# Side-chain swaps in an antibody Fv against an Actinomycetota DUF3024 domain-containing protein

Target, whose residues carry no prefix: MPVPPERLKERIAYIVNHHGTQHRPRLEEVTITWRGSFGYLIAWDGFLPGMNEQIKLCRIEYLGDDEEWGFAIYDPATETYVPSQLTTGRDTGHPTEAFDTAAIIHLADYTA

Starting Fv, numbered sequentially along its heavy (H:) and light (L:) chains: VH: QVQLVQSGAEVKKPGASVKVSCKAFGYTFAKRNMHWVRQAPGQGLEWVGWITPYDGGTNYAQKFQGRVTMTRDTSISTAYMELSRLRSDDTAVYYCARSDSPRGILDIWGQGTMVTVSS VL: DIQMTQSPSSVSASVGDRVTIACRASESVLNALNWYQQRPGKAPQLLIYAISFLQSGVPSRFSGSGSGTDFTLTINSLQPEDFATYYCQQFLITPYTFGGGTKLEIK

The predicted pose of the binder on its target:
């Protein structure tokens, strides 16, 4: 399984954080925790000062292509990541598309 | 144990107002949006709106804009919905429901409050 | 507003049957689709969220599928407690809207 280069990890983390906080300005931050080929997207709730909450969104998988990543959405009922389609109907896409897909489910109350 | 407990049934005349309460137990009231959904007798479910308990921000369905007011008292973990200028087609069971915030998934519901509007 | 249309409005079935309930949105709701169960005289309860994810405590005989505008709730091997009304609900755009309901009755 290919592992994303360190420079790619840094670039993707920056892009996802910028994209996420721009489209959901109530968020403090969006971070990625990396493990092997996987990146785990987490939103940090800054809307309620002093009550910051970690919100698990999704897992992306590096497939050797900077633009096409695997996608699994976080299921809080089972505490697992479930392979799922992006809103485009595809199984793979860009990490910002992964954020958007997960945000519909996990950040719905923050759309305003 | 997480639960929502609503105030009792109300009978009102057209033109009056009603205020329904919803007391939350077993979770951090401020962290989760509270939605209101109504159901006319023998009919389906209709979303009325939501309140964010931390700051009191609201989002109302357009058909209720100007007639509904949602408020809360965080010191007693209670949300309120007030509907004014009542008419007979406002007769319904009114439910409060907690969102699984930040998600728009209504995971815990109150028992419902019957509001009857008749002359 | 996004209209949600359920079919059939009612269905009669026996314990042990497999039942399929359809929900159609007037425009794409992406993955923002929930299913609720309402037993007579009770508040609704969440069954399935985001098309296919079972809420905690929901039996595996319930499943959801679909995408975009067309969604299906399936109940395998009906049990006596499954005779209820089922509602789909979109949560992509406010006002959140529900389907008209499908009443599942004992044959």
């Amino acid at each position: 399984m290919p592992v994303p280069p360190e420079r790619l990890k840094e670039r993707i983390a920056y892009i996802v954080n910028h994209h996420g906080t721009q489209h959901r300005p109530r968020l403090e931050e969006v971070t990625i925790t990396w493990r092997g080929s996987f990146g785990y997207l987490i939103a940090w709730d800054g809307f309620l000062p002093g009550m910051n909450e970690q919100i698990k969104l999704c897992r992306i998988e590096y497939l050797g292509d900077d633009e096409e990543w695997g996608f699994a959405i976080y299921d809080p009922a089972t505490e697992t990541y479930v392979p799922s389609q992006l809103t485009t109907g595809r199984d793979t896409g860009h990490p910002t598309e992964a954020f958007d897909t997960a945000a519909i489910i996990h950040l719905a109350d923050y759309t305003a | 144990q997480v639960q929502l407990v609503q105030s009792g049934a109300e009978v009102k005349k057209p033109g009056a107002s009603v205020k329904v309460s919803c007391k939350a137990f077993g979770y951090t009231f401020a962290k989760r949006n509270m939605h209101w959904v109504r159901q006319a007798p023998g009919q389906g479910l209709e979303w009325v709106g939501w309140i964010t308990p931390y700051d009191g921000g609201t989002n109302y369905a357009q058909k209720f804009q100007g007639r509904v007011t949602m408020t809360r008292d965080t010191s007693i973990s209670t949300a309120y919905m007030e509907l004014s200028r009542l008419r007979s087609d406002d007769t319904a069971v009114y439910y409060c429901a907690r969102s699984d915030s930040p998600r728009g998934i209504l995971d815990i519901w109150g028992q419902g409050t019957m509001v009857t509007v008749s002359s | 507003d996004i209209q949600m249309t359920q079919s059939p409005s009612s269905v009669s079935a026996s314990v042990g049957d497999r039942v399929t309930i359809a929900c159609r949105a007037s425009e794409s709701v992406l993955n923002a689709l929930n299913w609720y169960q309402q037993r007579p005289g009770k508040a609704p309860q969440l069954l399935i969220y985001a098309i296919s994810f079972l809420q905690s405590g929901v039996p595996s005989r319930f499943s959801g599928s679909g995408s975009g505008t067309d969604f299906t709730l399936t109940i395998n091997s009906l049990q006596p407690e499954d005779f209820a009304t089922y509602y789909c609900q979109q949560f992509l755009i406010t006002p959140y809207t529900f389907g008209g309901g499908t009443k599942l009755e004992i044959k």

None of these binders has been made or assayed; all structures and binding effects are predictions.

## Round 1: H:R103H

H:R103H and predicted binding to the target: the direction is downward. In CDR-H3, H:R103 rests against P76, I105 and H106 and hydrogen-bonds to H106. The histidine variant cannot be placed reliably, but its shorter side chain plausibly fails to span these residues. The starting design remains the running best.

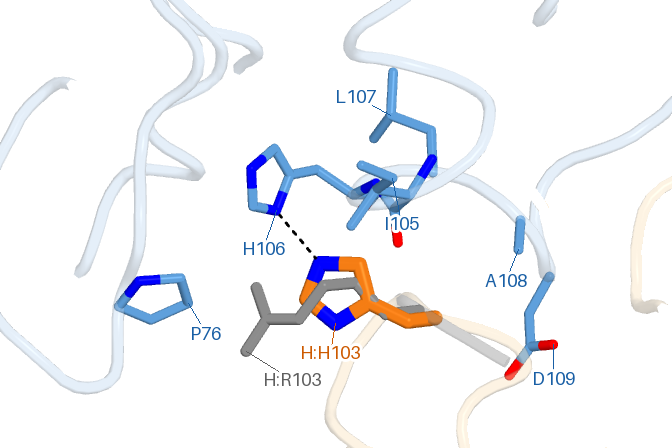
H:R103H near P76, I105 and H106, with the old side chain gray, the new one orange and target residues blue. Each close-up shows one of several predicted models, with close polar atoms joined by dashes; the description keeps to bonds found in a majority of the models.

## Round 2: H:S101G/H:G104P

H:S101G/H:G104P is expected to lower affinity sharply. H:S101 hydrogen-bonds to D109, while H:G104 grazes I105, A108 and D109. The variant has no dependable bound structure. Glycine removes a hydroxyl, and proline restricts the CDR-H3 backbone and removes its amide hydrogen, so either swap could be responsible. Neither is kept.

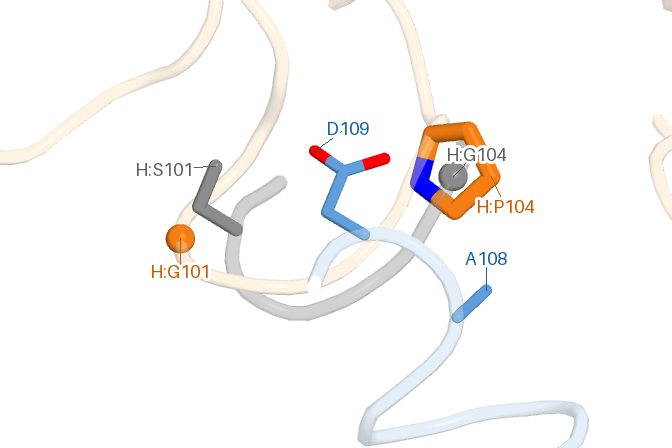
H:S101G/H:G104P beside A108 and D109.

## Round 3: H:R103G

Predicted affinity following H:R103G, with the running best as reference, decreases greatly. Glycine deletes the side chain lying against P76, I105 and H106, and the binding geometry becomes uncertain. Together with the histidine result, this suggests that the position needs arginine's reach or charge. Arginine stays.

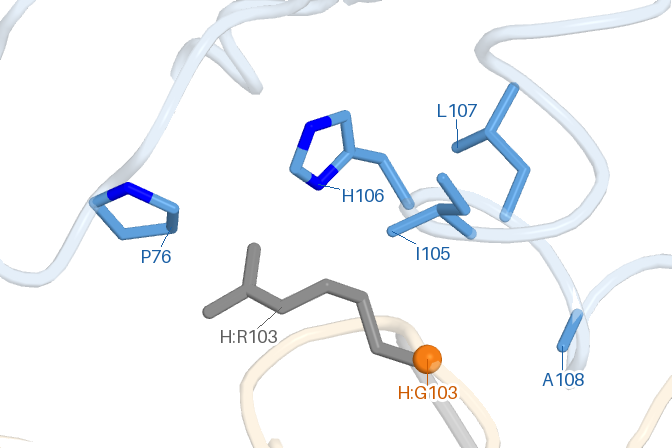
H:R103G with P76, I105 and H106.

## Round 4: H:N33L

For H:N33L, the direction of predicted binding is steeply downward. H:N33 in CDR-H1 sits against D109, a target loop residue, and hydrogen-bonds to it. No trustworthy placement emerges for leucine, which is similar in size but offers the carboxylate no polar partner. The swap is discarded.

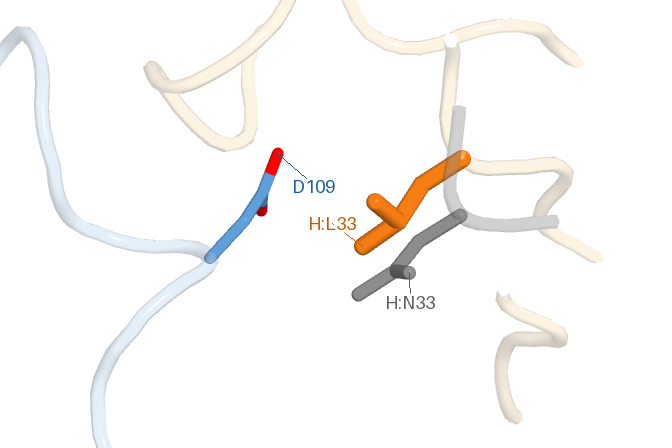
H:N33L next to D109.

## Round 5: L:Y49L/L:F91Y

L:Y49L/L:F91Y is expected to reduce affinity substantially. Framework residue L:Y49 hydrogen-bonds to D75 and leans on P76, while L:F91 in CDR-L3 covers I105 and A108. The pair removes a bonding hydroxyl at one site and adds a hydroxyl to a nonpolar contact at the other. The new contacts are unresolved and the two effects cannot be separated. Both swaps are dropped.

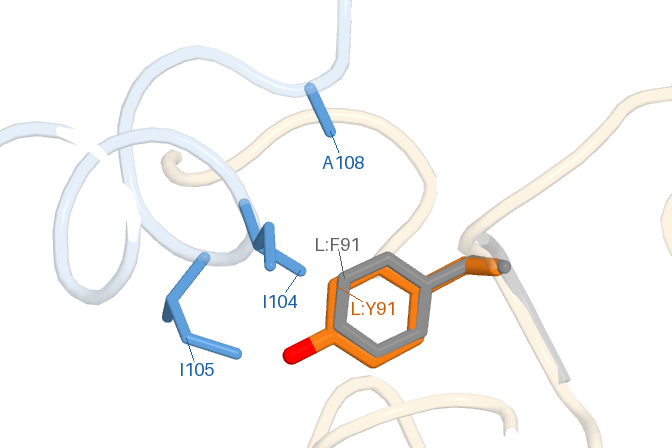
L:F91Y near I104, I105 and A108, with the variant superimposed on the earlier design's pose.

## Round 6: H:D55I/H:S99N

Modelled affinity following H:D55I/H:S99N decreases relative to the running best. H:D55 in CDR-H2 only brushes F47, whereas H:S99 in CDR-H3 hydrogen-bonds to D109. The variant's position on the target is unclear. Asparagine may disturb the arrangement around D109, or isoleucine may suit the interface edge poorly. The starting design stands.

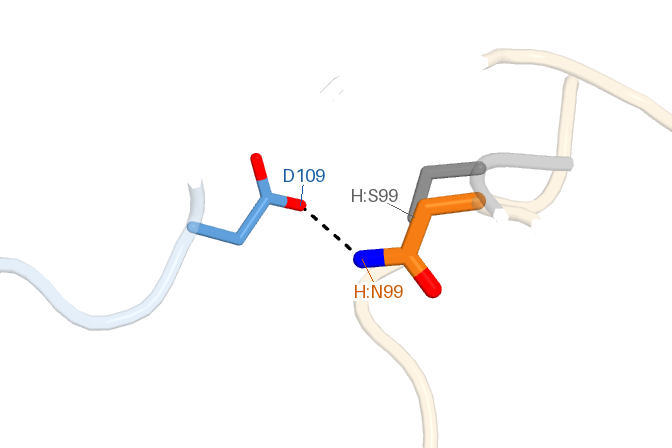
H:S99N beside D109.

## Round 7: L:N31L

L:N31L and predicted binding: the direction is upward. This CDR-L1 position contacts I105 on a target helix both before and after the swap. Replacing a polar amide with a hydrocarbon probably gives the isoleucine a better-matched neighbour. Elsewhere, H:Y54 gains a hydrogen bond to the F47 backbone, which may also contribute. The variant becomes the running best.

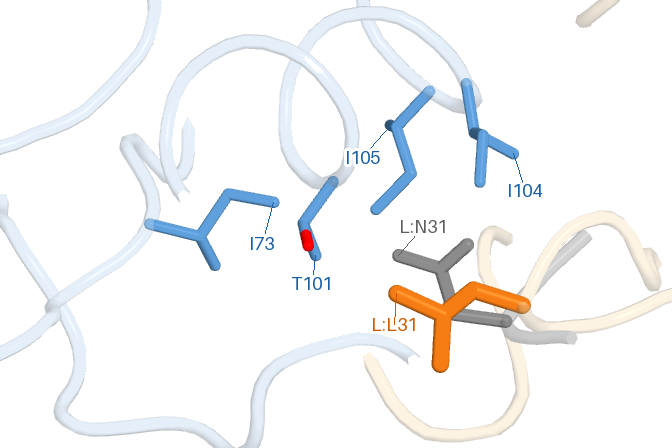
L:N31L among I73, T101, I104 and I105.

## Round 8: H:N33Y

H:N33Y is expected to weaken binding severely. The amide that bonds to D109 gives way to a large ring, and no reliable complex results. Tyrosine can donate a hydrogen bond, but from much farther out. Read alongside leucine, it suggests that this site needs a side chain both compact and polar. Asparagine is retained.

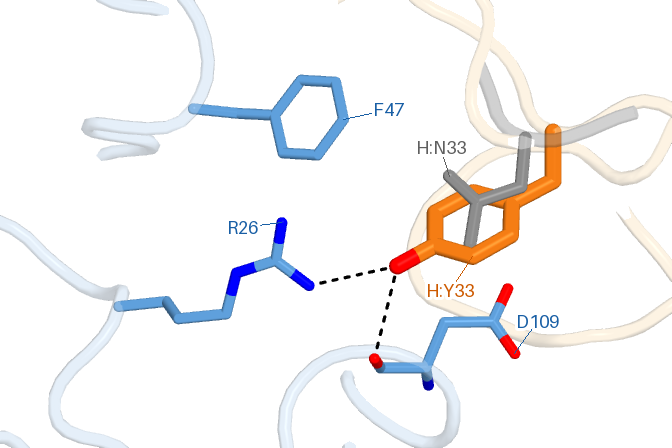
H:N33Y with R26, F47 and D109.

## Round 9: L:F53R

Computed affinity following L:F53R falls far below that of the running best. In CDR-L2, L:F53 lies across the strand residues I73, D75 and V82. Arginine could in principle pair with D75, but the variant settles into no convincing pose. The ring's cover of the two hydrophobic residues seems to matter more, and phenylalanine stays.

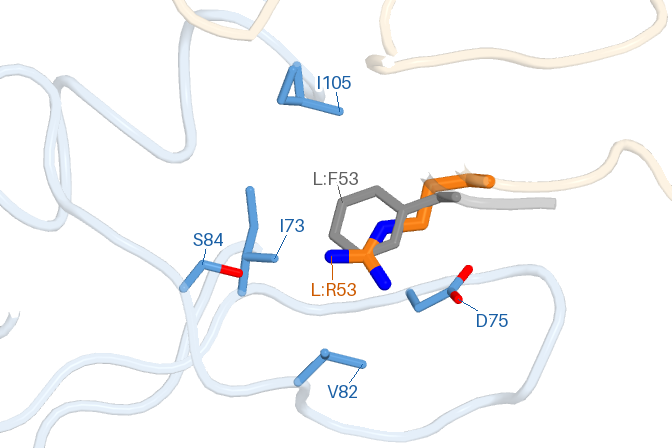
L:F53R near I73, D75 and V82.

## Round 10: L:A50L

For L:A50L, predicted binding moves strongly downward. L:A50, also in CDR-L2, meets I105 with only a methyl group for a side chain. Leucine's contacts cannot be assigned, but crowding is a likely explanation: the residue that suits L:31 beside the same isoleucine may have no room here. The running best is unchanged.

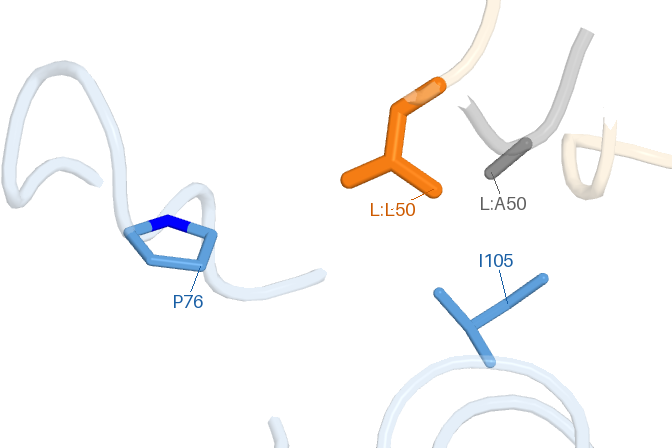
L:A50L beside P76 and I105.

## Round 11: H:K31R/L:Y96W

H:K31R/L:Y96W is expected to raise affinity greatly. In CDR-H1, H:R31 preserves lysine's packing against L48 and M51, and adds a hydrogen bond to the M51 backbone and a salt bridge with E53. Its broad guanidinium group is well suited to engaging several acceptors. In CDR-L3, L:W96 rests against D109, where tyrosine made a hydrogen bond.

H:N33 also gains a bond to the D109 backbone, while H:P102 loses its backbone bonds with A108 and D109 and its contact with Y110. The arginine contacts offer a plausible explanation, but neither swap is tested alone. Both join L:N31L in the running best.

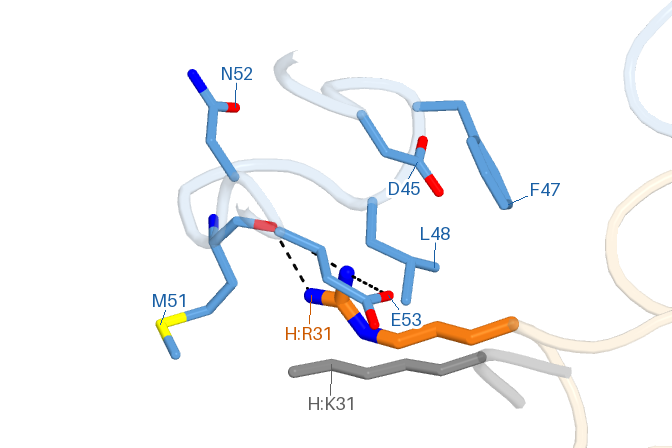
H:K31R with L48, M51 and E53.

## Round 12: H:A30T

Predicted affinity following H:A30T is roughly maintained relative to the running best. Alanine and threonine alike only skim F47 and L48, so the added hydroxyl and methyl apparently find little to do at this edge of CDR-H1. The swap is not carried forward.

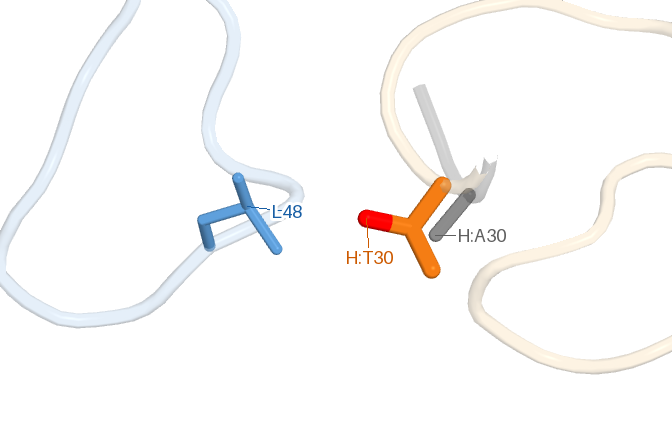
H:A30T near L48.

## Round 13: H:G104R

H:G104R and modelled binding: the direction is downward. In the running best, H:G104 forms a backbone-to-backbone hydrogen bond with I105. Arginine instead packs against A108 and D109, forms a salt bridge with D109, and hydrogen-bonds to T111 and the A108 backbone. H:S101 regains its bond to D109, and H:P102 its backbone bonds to A108 and D109.

However, H:R32 loses its salt bridge with E53, and H:N33 loses its packing and backbone bond with D109. The new contacts apparently do not repay those displaced, and glycine is kept.

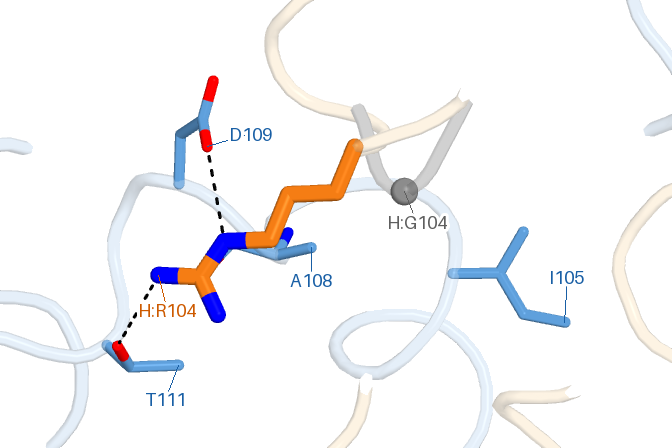
H:G104R among I105, A108, D109 and T111.

## Round 14: H:S99N/H:P102A

H:S99N/H:P102A is expected to lower affinity. H:N99 preserves the hydrogen bond to D109 and adds packing there. H:A102 exchanges proline's contacts with P76, I105 and H106 for backbone bonds to A108 and D109 and contact with Y110. H:Y54 picks up P49, but H:N33 loses its bond to the D109 backbone and L:W96 its packing on that residue. Lost proline packing may be the cost, although both pairs containing H:S99N fare worse. Neither swap is adopted.

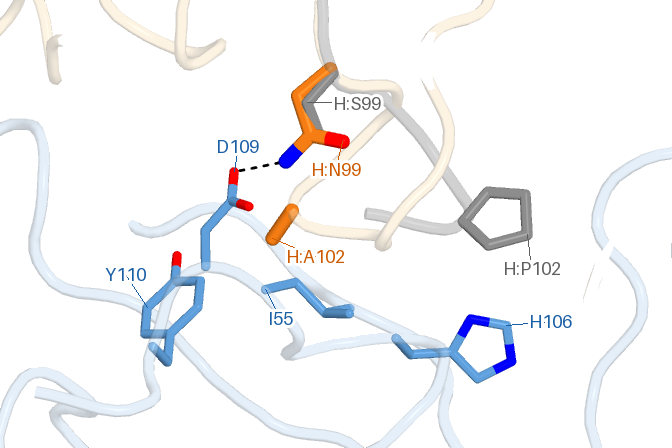
H:S99N/H:P102A near I55, H106, D109 and Y110, with the old binder superimposed on the new pose.

## Round 15: H:T52N/H:G104R

Computed affinity following H:T52N/H:G104R decreases greatly against the running best. In CDR-H2, H:T52 has only glancing contact with R26 and A112, whereas asparagine lies against F47. H:R104, H:S101 and H:P102 make the same gains as in round 13. H:N33 again loses its packing and backbone bond with D109, and H:H35 loses its hydrogen bond to that residue. The drop exceeds that of H:G104R alone, suggesting that H:T52N adds a penalty in this combination. Both are discarded.

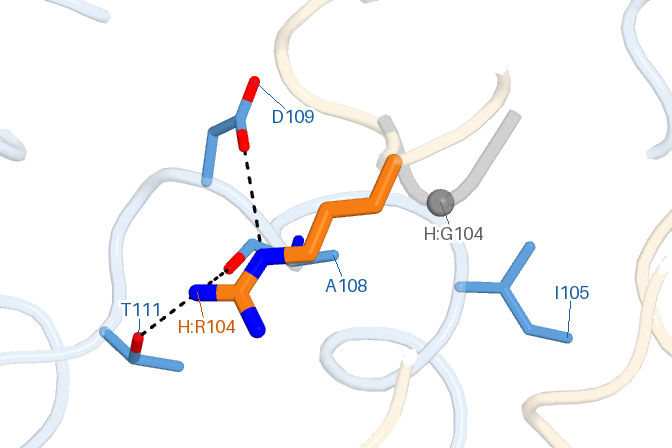
H:G104R beside I105, A108, D109 and T111.

## Final design and target preferences

The overall best design carries H:K31R/L:N31L/L:Y96W. It is predicted to bind far better than the start, with moderate confidence in the modelled interface.

Final sequence: VH: QVQLVQSGAEVKKPGASVKVSCKAFGYTFARRNMHWVRQAPGQGLEWVGWITPYDGGTNYAQKFQGRVTMTRDTSISTAYMELSRLRSDDTAVYYCARSDSPRGILDIWGQGTMVTVSS VL: DIQMTQSPSSVSASVGDRVTIACRASESVLLALNWYQQRPGKAPQLLIYAISFLQSGVPSRFSGSGSGTDFTLTINSLQPEDFATYYCQQFLITPWTFGGGTKLEIK

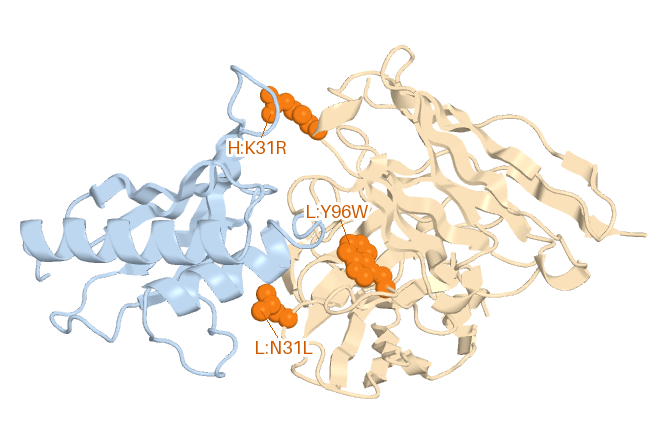
The final complex, with the target pale blue, the binder pale orange and the H:K31R/L:N31L/L:Y96W side chains as orange spheres.

The predictions favor hydrophobic cover for the helix residues I104 and I105, supplied by L:L31, L:F91, L:L92 and a small L:A50. On the nearby strands they favor aromatics, with L:F53 over I73 and V82 and L:Y49 bonding to D75.

The acidic sites call for different partners. D109 takes hydrogen bonds from H:N33, H:H35 and H:S99, flanked by H:W50 and L:W96, while E53 pairs with H:R31, H:R32 and H:R103. In CDR-H3, H:P102 supplies packing against P76, I105 and H106, and H:G104 a backbone bond to I105.

The predictions disfavor shortening H:R103, placing leucine or tyrosine at H:33, enlarging L:A50 or H:G104, and exchanging the L:F53 ring for arginine. They also argue against adding contacts to D109 at the expense of those already surrounding it.